User: A histidine on a loop, beside a run of strands, marks this site on a DUF2141 domain-containing protein from Flavobacteriales. How does the starting nanobody meet it?

Target: MKKIISFFTFLFCSLVFAQTQPKEFTLNIENLKGVDGFLKIDIYRNVENYTRGINAYKSFYIRVEDKEKYQLSIKDFPNNYYAIKVFLDTNHNKVLDKTWIGIRKEPYAFSGNTKPYFREPTFEEAKILIDDSNREITMKLK

Nanobody: QVQLQESGGGLVQAGGSLRLSCAASGSISNINTAGWYRQAPGKQREFVAISYGGKIGYAGSVKGRFTISRDNAKNTVYLQMNSLEPEDTAVYYCNVNHYQEEYWGQGTQVTVSA

Modelled complex:
């Protein structure tokens, strides 16, 4: 009787702890081409902030040197829709320079499957779902 | 709760000096990349200075006049601004990384009168 109760209590506690594990999100960034700079990653949860480029849900500014790929892991990342902007900032201005010197652009990527030619994607076009079955995303810089 | 608090801004005559401070508080316990940015009315925020990995960089317009430094024991970042010009008038923002995540301060006004 006591051994059976103890075994059942242990199993119940194990299930509870498993259900409360922090949810990690993994972002793989590829095609860095060995360019030295700072990888700027901005993650947005609403259209206003995404469109204005302000008040990101999370922002990262990561030194990269002589790398082809970078992996970012974020703990305690809630299930939601997100839009992600990534670029390789080479002049420290923290702004994606689309018309930088008119000839060259910083490498960049947006989340989502829509790739407009002459504009940034809208929030709806960039929006991706991150949930329990989709917590690892790969983005390739252009 | 994570906060950056800038201080040391104000009104100064051209040719004068100011020292800005940015104290990190809350869960920020170590600063590995620190920078200063500024935004004048009607303009985009622009880079001023950065310190990372034993390296220091400056915008061309401030090089030789401004000096970034930090006190890691106090989690505080400084910007010494000398030979100030009216074109330096802006709101100055501190920016730091705690591990890989970046944080911004609320800004401090610097006004340089002719």
């Amino acid at each position: 009787m006591k051994k059976i109760i103890s075994f059942f209590t242990f199993l119940f506690c194990s299930l509870v702890f498993a259900q409360t594990q922090p949810k990690e999100f993994t972002l793989n960034i590829e095609n860095l081409k060995g360019v030295d700079g700072f990888l700027k990653i901005d993650i947005y949860r609403n259209v206003e902030n995404y469109t204005r480029g302000i008040n990101a849900y999370k922002s990262f500014y990561i030194r990269v040197e002589d790398k082809e790929k970078y992996q970012l892991s974020i703990k305690d990342f809630p299930n939601n829709y997100y839009a992600i902007k990534v670029f390789l900032d080479t002049n420290h201005n923290k702004v994606l320079d689309k018309t930088w010197i008119g000839i060259r652009k910083e490498p960049y990527a947006f989340s989502g499957n829509t790739k407009p030619y002459f504009r940034e994607p809208t929030f709806e076009e960039a929006k991706i779902l991150i949930d329990d079955s989709n917590r690892e995303i790969t983005m390739k810089l252009k | 709760q994570v906060q950056l608090q800038e201080s040391g801004g104000g009104l100064v005559q051209a040719g004068g000096s100011l020292r800005l401070s940015c104290a990190a508080s809350g869960s920020i316990s170590n600063i590995n990349t620190a920078g200063w940015y500024r935004q004048a009315p009607g303009k985009q925020r622009e880079f001023v200075a950065i310190s990372y990995g034993g390296k220091i960089g400056y915008a061309g317009s401030v090089k030789g006049r401004f000096t970034i430094s930090r006190d890691n024991a106090k989690n505080t970042v400084y910007l010494q601004m000398n030979s100030l010009e009216p074109e330096d008038t802006a709101v100055y923002y501190c920016n730091v990384n705690h591990y890989q995540e970046e944080y911004w301060g609320q800004g401090t006004q610097v006004t340089v009168s002719a």

Reply: Binder Tyr37, Phe47 and Ile50 gather around that histidine, target His92, while CDR3 pairs with the target strand carrying Ser59 and Tyr61. Numbering is sequential along each chain. All structures and binding effects here are computed, not measured. Each step mutates the template, meaning the best design so far.

User: Is the Tyr52Glu variant worth synthesizing for tighter binding?

Reply: No, it is predicted to bind far worse. In CDR2, Tyr52 rests against target Phe38 and Arg63; with glutamate, no reliable pose emerges. A charge that could pair with arginine apparently cannot replace the ring.

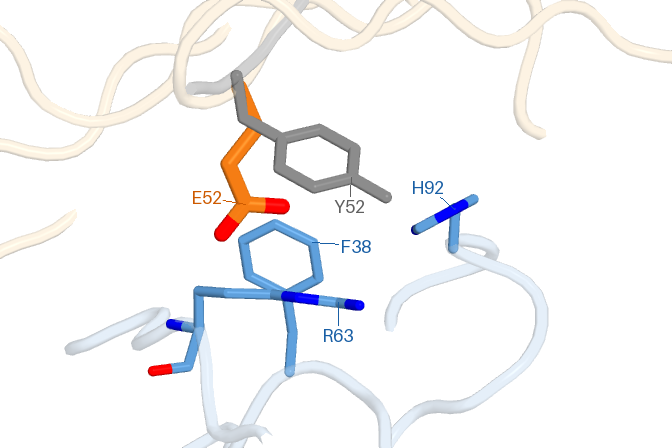
Tyr52Glu overlaid near target Phe38 and Arg63, with the old side chain gray, the new one orange and target residues blue. Only one of the repeated predictions is pictured each time, with dashes for its possible hydrogen bonds; the text counts only contacts that most of the models share.

User: Evaluate the effect of Gln100Leu on affinity.

Reply: There is no discernible predicted effect, so the template stays. Leucine keeps this CDR3 position's backbone hydrogen bond with target Tyr61 and its packing on Ile62. Glutamine's bond to target Tyr70 disappears, as does binder Lys55's salt bridge to target Glu65, suggesting neither is essential.

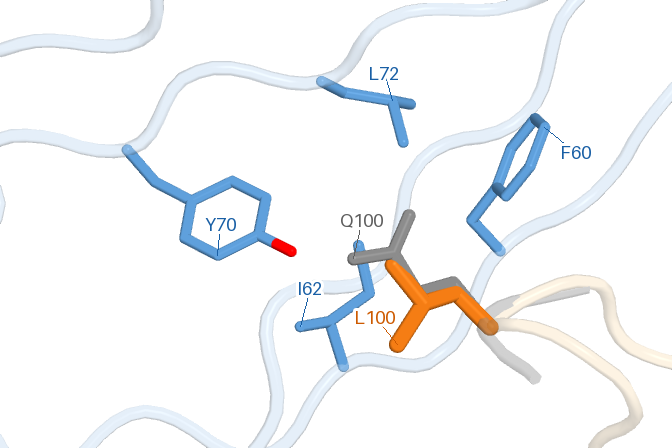
Gln100Leu near target Ile62 and Tyr70.

User: Does Thr33Asp/Asn95Glu/Glu102Leu bind less well than the template?

Reply: Yes, far less well in the prediction, with no dependable pose. In the template, Thr33 touches target Phe38, Asn95 hydrogen-bonds to target Lys94, and Glu102 forms salt bridges with target Lys40 and Lys94. Losing those bridges is a plausible cause, but the three mutations cannot be separated.

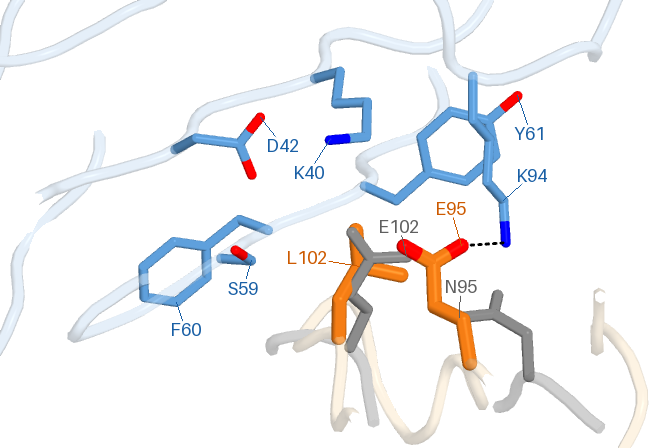
Glu102Leu and Asn95Glu near target Lys40 and Lys94.

User: Would Lys55Glu be worth making?

Reply: No, predicted binding is far worse, and the pose becomes uncertain. Lys55 in CDR2 lies near target Arg63 and pairs with Glu65. Glutamate might be repelled by Glu65, though it should suit Arg63, so the contacts explain this only partly.

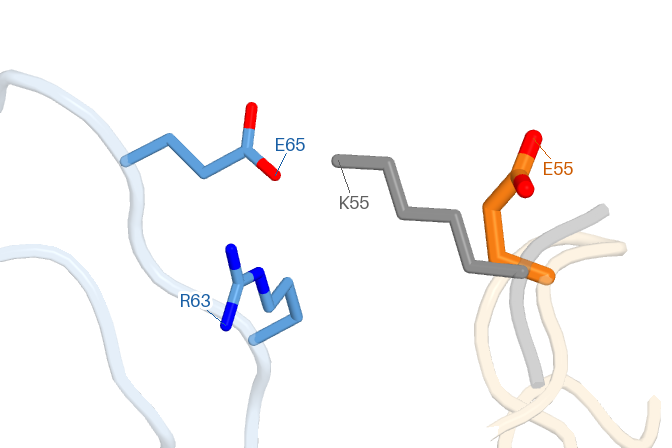
Lys55Glu overlaid near target Arg63 and Glu65.

User: What does Gln100Pro do to affinity?

Reply: Predicted affinity decreases, and no convincing pose remains. Proline lacks a backbone amide hydrogen and restricts the chain, so it probably disrupts the pairing with target Tyr61 that glutamine and leucine both make.

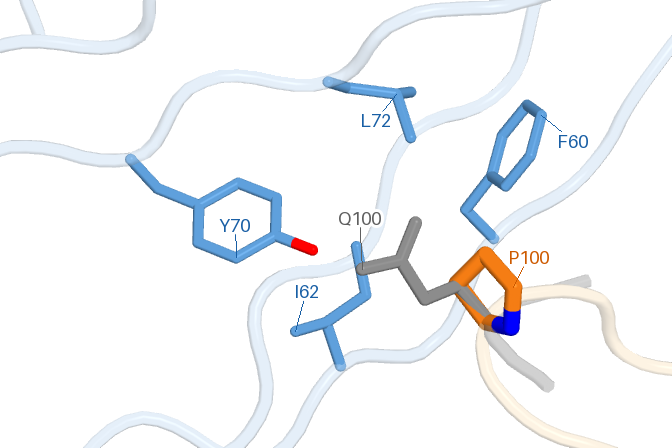
Gln100Pro near target Phe60, Ile62 and Tyr70.

User: Does Gly57Glu weaken binding?

Reply: No, it is predicted to bind better and becomes the template. Glycine at this CDR2 position has no lasting contact, whereas glutamate hydrogen-bonds to target His92. Giving the histidine another polar partner likely accounts for the gain.

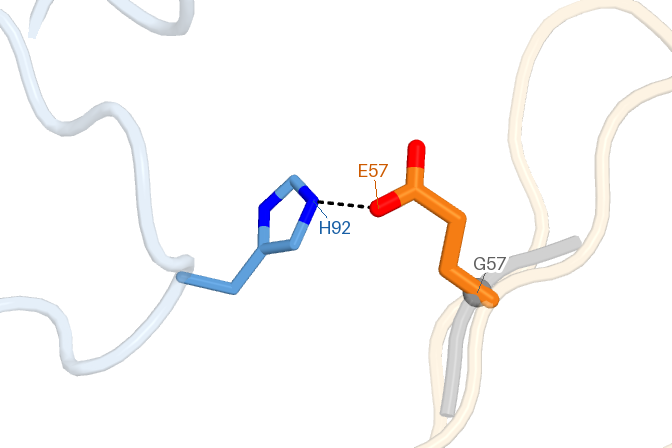
Gly57Glu beside target His92.

User: Is Asn30Ser worth synthesizing?

Reply: Probably not; predicted binding looks unchanged, and Asn30 stays. Neither side chain at this CDR1 position steadily touches the target.

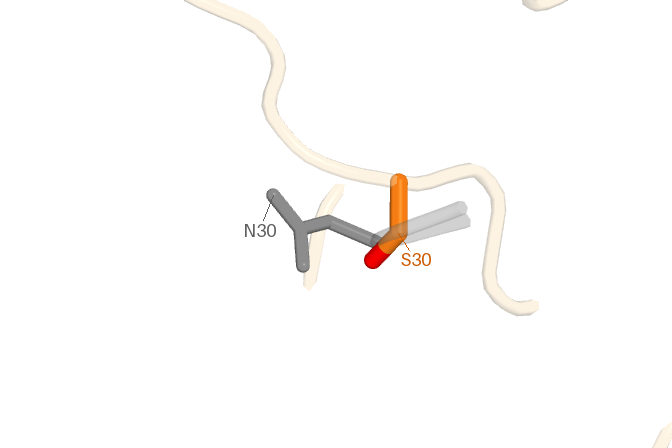
Asn30Ser, with no target residue close enough to draw.

User: Evaluate Tyr52Phe.

Reply: Computed affinity decreases. Phenylalanine packs against target Phe38 and Arg63 just as tyrosine does. The missing hydroxyl seems to matter, but the contacts do not show why.

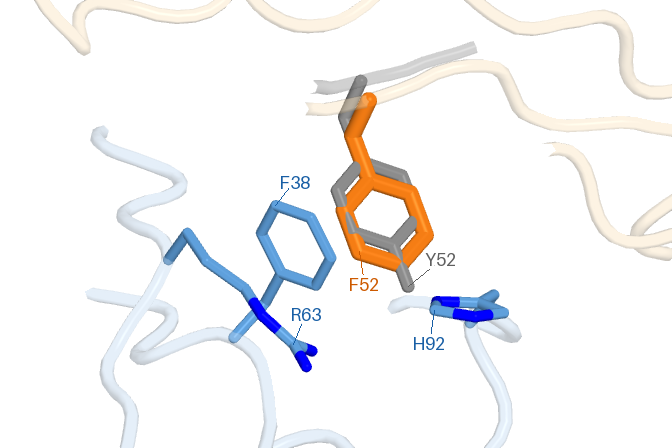
Tyr52Phe near target Phe38, Arg63 and His92.

User: Does Tyr52Met bind less well than the template?

Reply: Yes, far less well by prediction, and it cannot be placed with confidence. Methionine is hydrophobic but flexible, and probably cannot offer target Phe38 and Arg63 the flat face that tyrosine does.

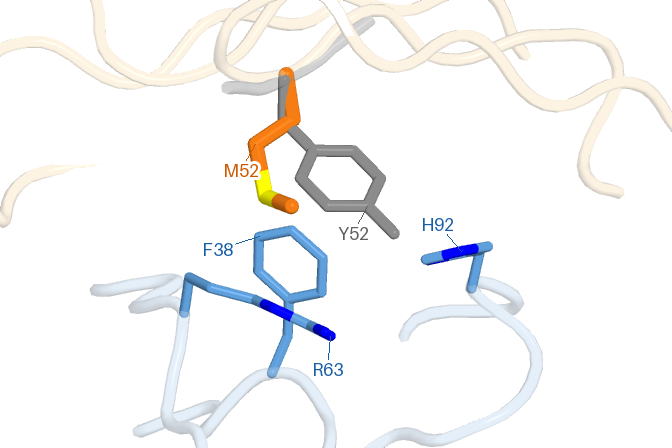
Tyr52Met overlaid near target Phe38 and Arg63.

User: Should I make Ile56Thr/Tyr99Arg/Gln100Val for tighter binding?

Reply: Yes, it is likely worth it: predicted binding improves, and all three mutations enter the template. Positions 56 in CDR2 and 99 in CDR3 have no steady target contact before or after. Val100 keeps the backbone bond with target Tyr61 and the packing on Ile62, but drops the bond to Tyr70. Binder Glu102 also stops packing on Tyr61. These contacts do not explain the gain, and no single mutation can take the credit.

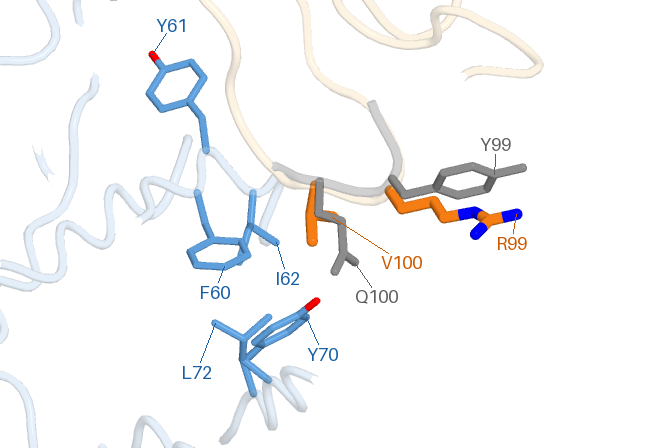
Gln100Val and Tyr99Arg near target Tyr61, Ile62 and Tyr70.

User: How does Asn97Leu/Val100Tyr/Glu101Trp affect affinity?

Reply: Predicted affinity decreases sharply, and the pose shifts. Leu97 trades a hydrogen bond to the target Tyr61 backbone for packing along Ser59 to Tyr61. Tyr100 pairs with target Ser59 instead of Tyr61, and Trp101 only grazes target Tyr57, giving up the salt bridge with Lys58. Binder Tyr37 and Ile50 both lose target His92. New contacts, including a salt bridge from binder Glu57 to target Arg63, apparently do not compensate.

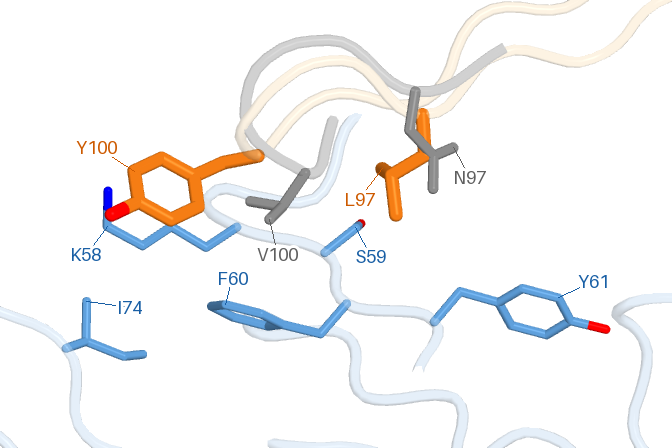
Val100Tyr and Asn97Leu near target Lys58 to Tyr61, with the old binder overlaid.

User: Does Val100Phe alone weaken binding?

Reply: Yes, greatly, according to the model. Phe100 leaves target Tyr61 and Ile62, pairing with Ser59 and packing on Lys58 and Phe60. Binder Tyr37 and Ile50 again lose target His92. One aromatic residue here is thus enough to shift the modelled pose, probably because it is too bulky for the spot beside Ile62.

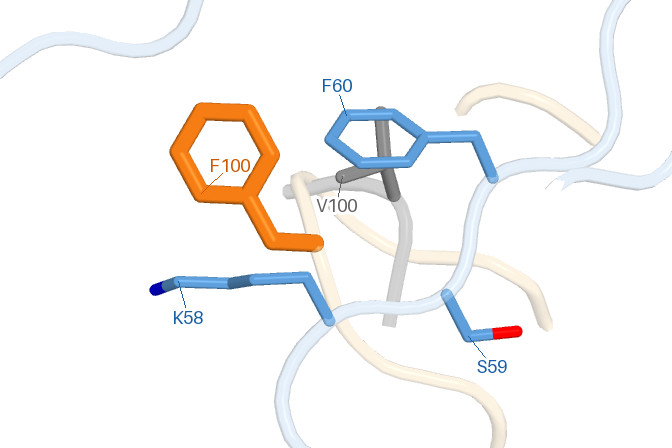
Val100Phe near target Lys58, Ser59 and Phe60, with the old binder overlaid.

User: Is Tyr52Phe worth making on the current template?

Reply: No, it is predicted to bind worse here too. The ring keeps target Phe38 and Arg63 and adds His92, while binder Glu57 and Glu102 gain packing on target His92 and Tyr61, respectively. Extra contacts need not mean tighter predicted binding.

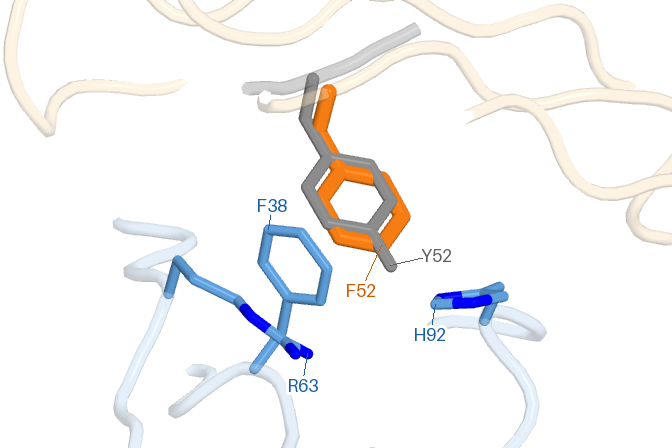
Tyr52Phe beside target Phe38, Arg63 and His92.

User: Evaluate the effect of Glu57Asn.

Reply: Predicted affinity shows no discernible change, so Glu57 stays. Asparagine preserves the hydrogen bond to target His92 and also packs against it. This suggests the bond matters more than the negative charge.

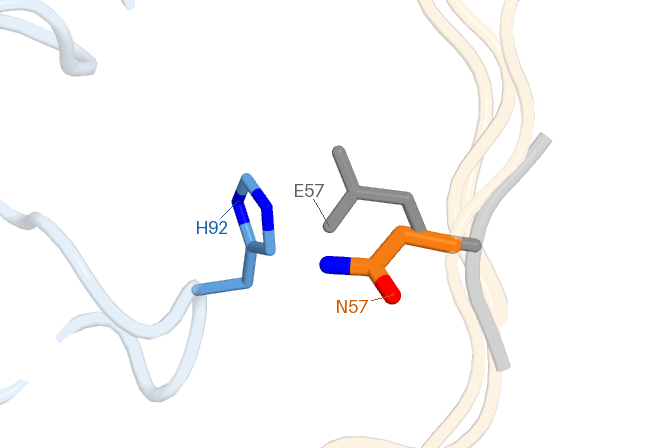
Glu57Asn beside target His92.

User: Does Tyr52Gln bind less well?

Reply: Yes, the prediction is far worse, with no trustworthy pose. Glutamine can hydrogen-bond but has no ring to lay against target Phe38 and Arg63. Since it is neutral, charge alone is unlikely to explain glutamate's result here.

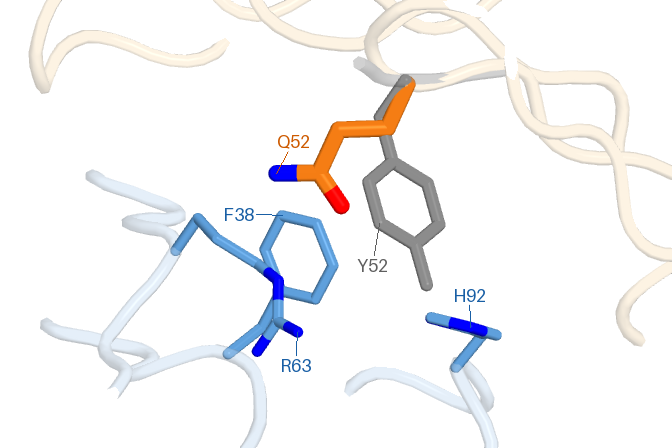
Tyr52Gln overlaid near target Phe38 and Arg63.

User: Is Asn97Thr worth synthesizing?

Reply: Yes, it is expected to bind better and becomes the template. Asparagine's hydrogen bond to the target Tyr61 backbone goes, and threonine hardly touches that residue. Binder Glu102 gains packing on target Phe60, while binder Trp104 loses target Lys94. Threonine's preference for strands may help CDR3 hold its shape, but the contacts leave the cause open.

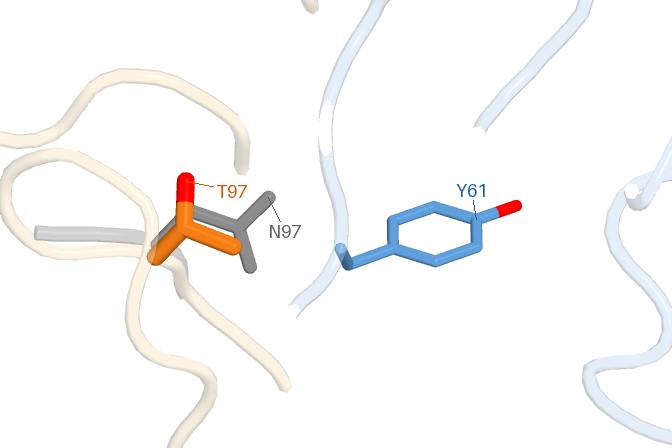
Asn97Thr beside target Tyr61.

User: What is the effect of Ile50Asn?

Reply: Computed affinity decreases steeply, and no credible pose is found. Ile50 in CDR2 packs against target His92, and a polar amide probably cannot replace that hydrophobic support.

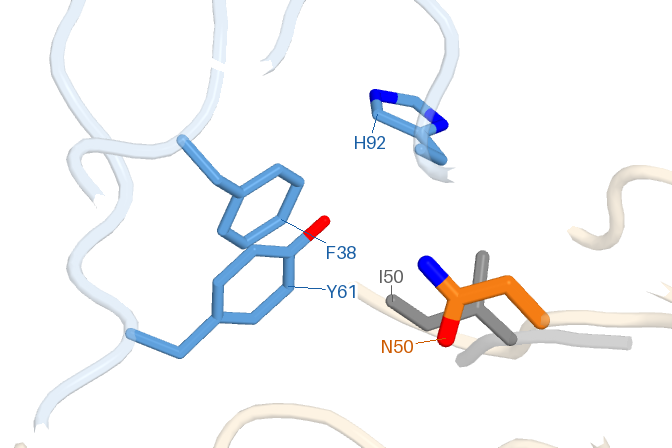
Ile50Asn near target Phe38, Tyr61 and His92.

User: Does Asn30Ser weaken this template?

Reply: No, it is predicted to bind just as well, and Asn30 is kept. The position still makes no lasting target contact with either residue.

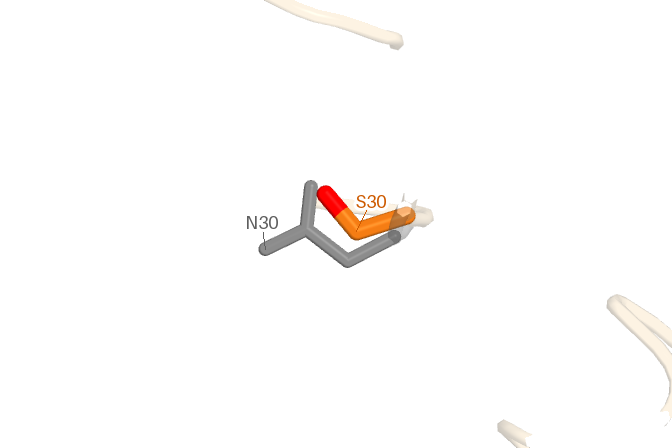
Asn30Ser, with no target residue within drawing range.

User: Which design is best overall, and what does this target want?

Reply: The best carries Ile56Thr/Gly57Glu/Asn97Thr/Tyr99Arg/Gln100Val. It has a confidently modelled interface and is predicted to bind far better than the start.

Best design: QVQLQESGGGLVQAGGSLRLSCAASGSISNINTAGWYRQAPGKQREFVAISYGGKTEYAGSVKGRFTISRDNAKNTVYLQMNSLEPEDTAVYYCNVTHRVEEYWGQGTQVTVSA

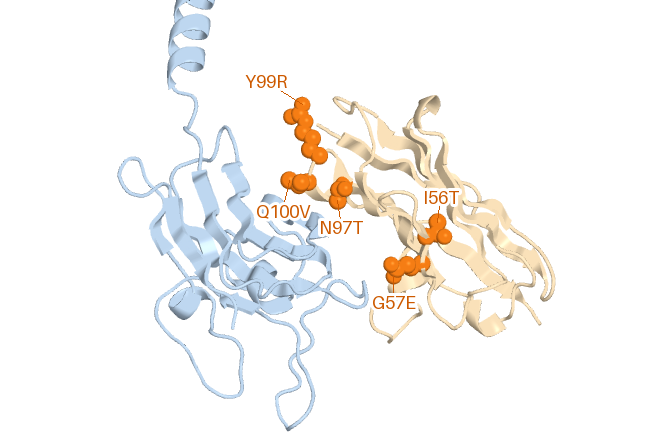
The whole final complex, with the target pale blue, the binder pale orange and side chains that differ from the start as orange spheres.

The predictions favor surrounding target His92 with hydrophobic Ile50 and a hydrogen-bonding side chain at binder position 57, either glutamate or asparagine. Framework Tyr37 and Phe47 complete that cluster, though neither is varied. Against target Phe38 and Arg63, they favor Tyr52 over every replacement tried, even phenylalanine, and they prefer lysine to glutamate at binder position 55.

In CDR3, they favor threonine at 97 and a non-aromatic residue such as valine at 100 that can pair with the target Tyr61 backbone and pack on Ile62. Binder Glu101 and Glu102 supply negative charges for target Lys58, Lys40 and Lys94, although neither is tested alone. The changes to avoid, by these predictions, are proline or an aromatic ring at 100, asparagine at 50, glutamate at 55 and giving up the tyrosine at 52.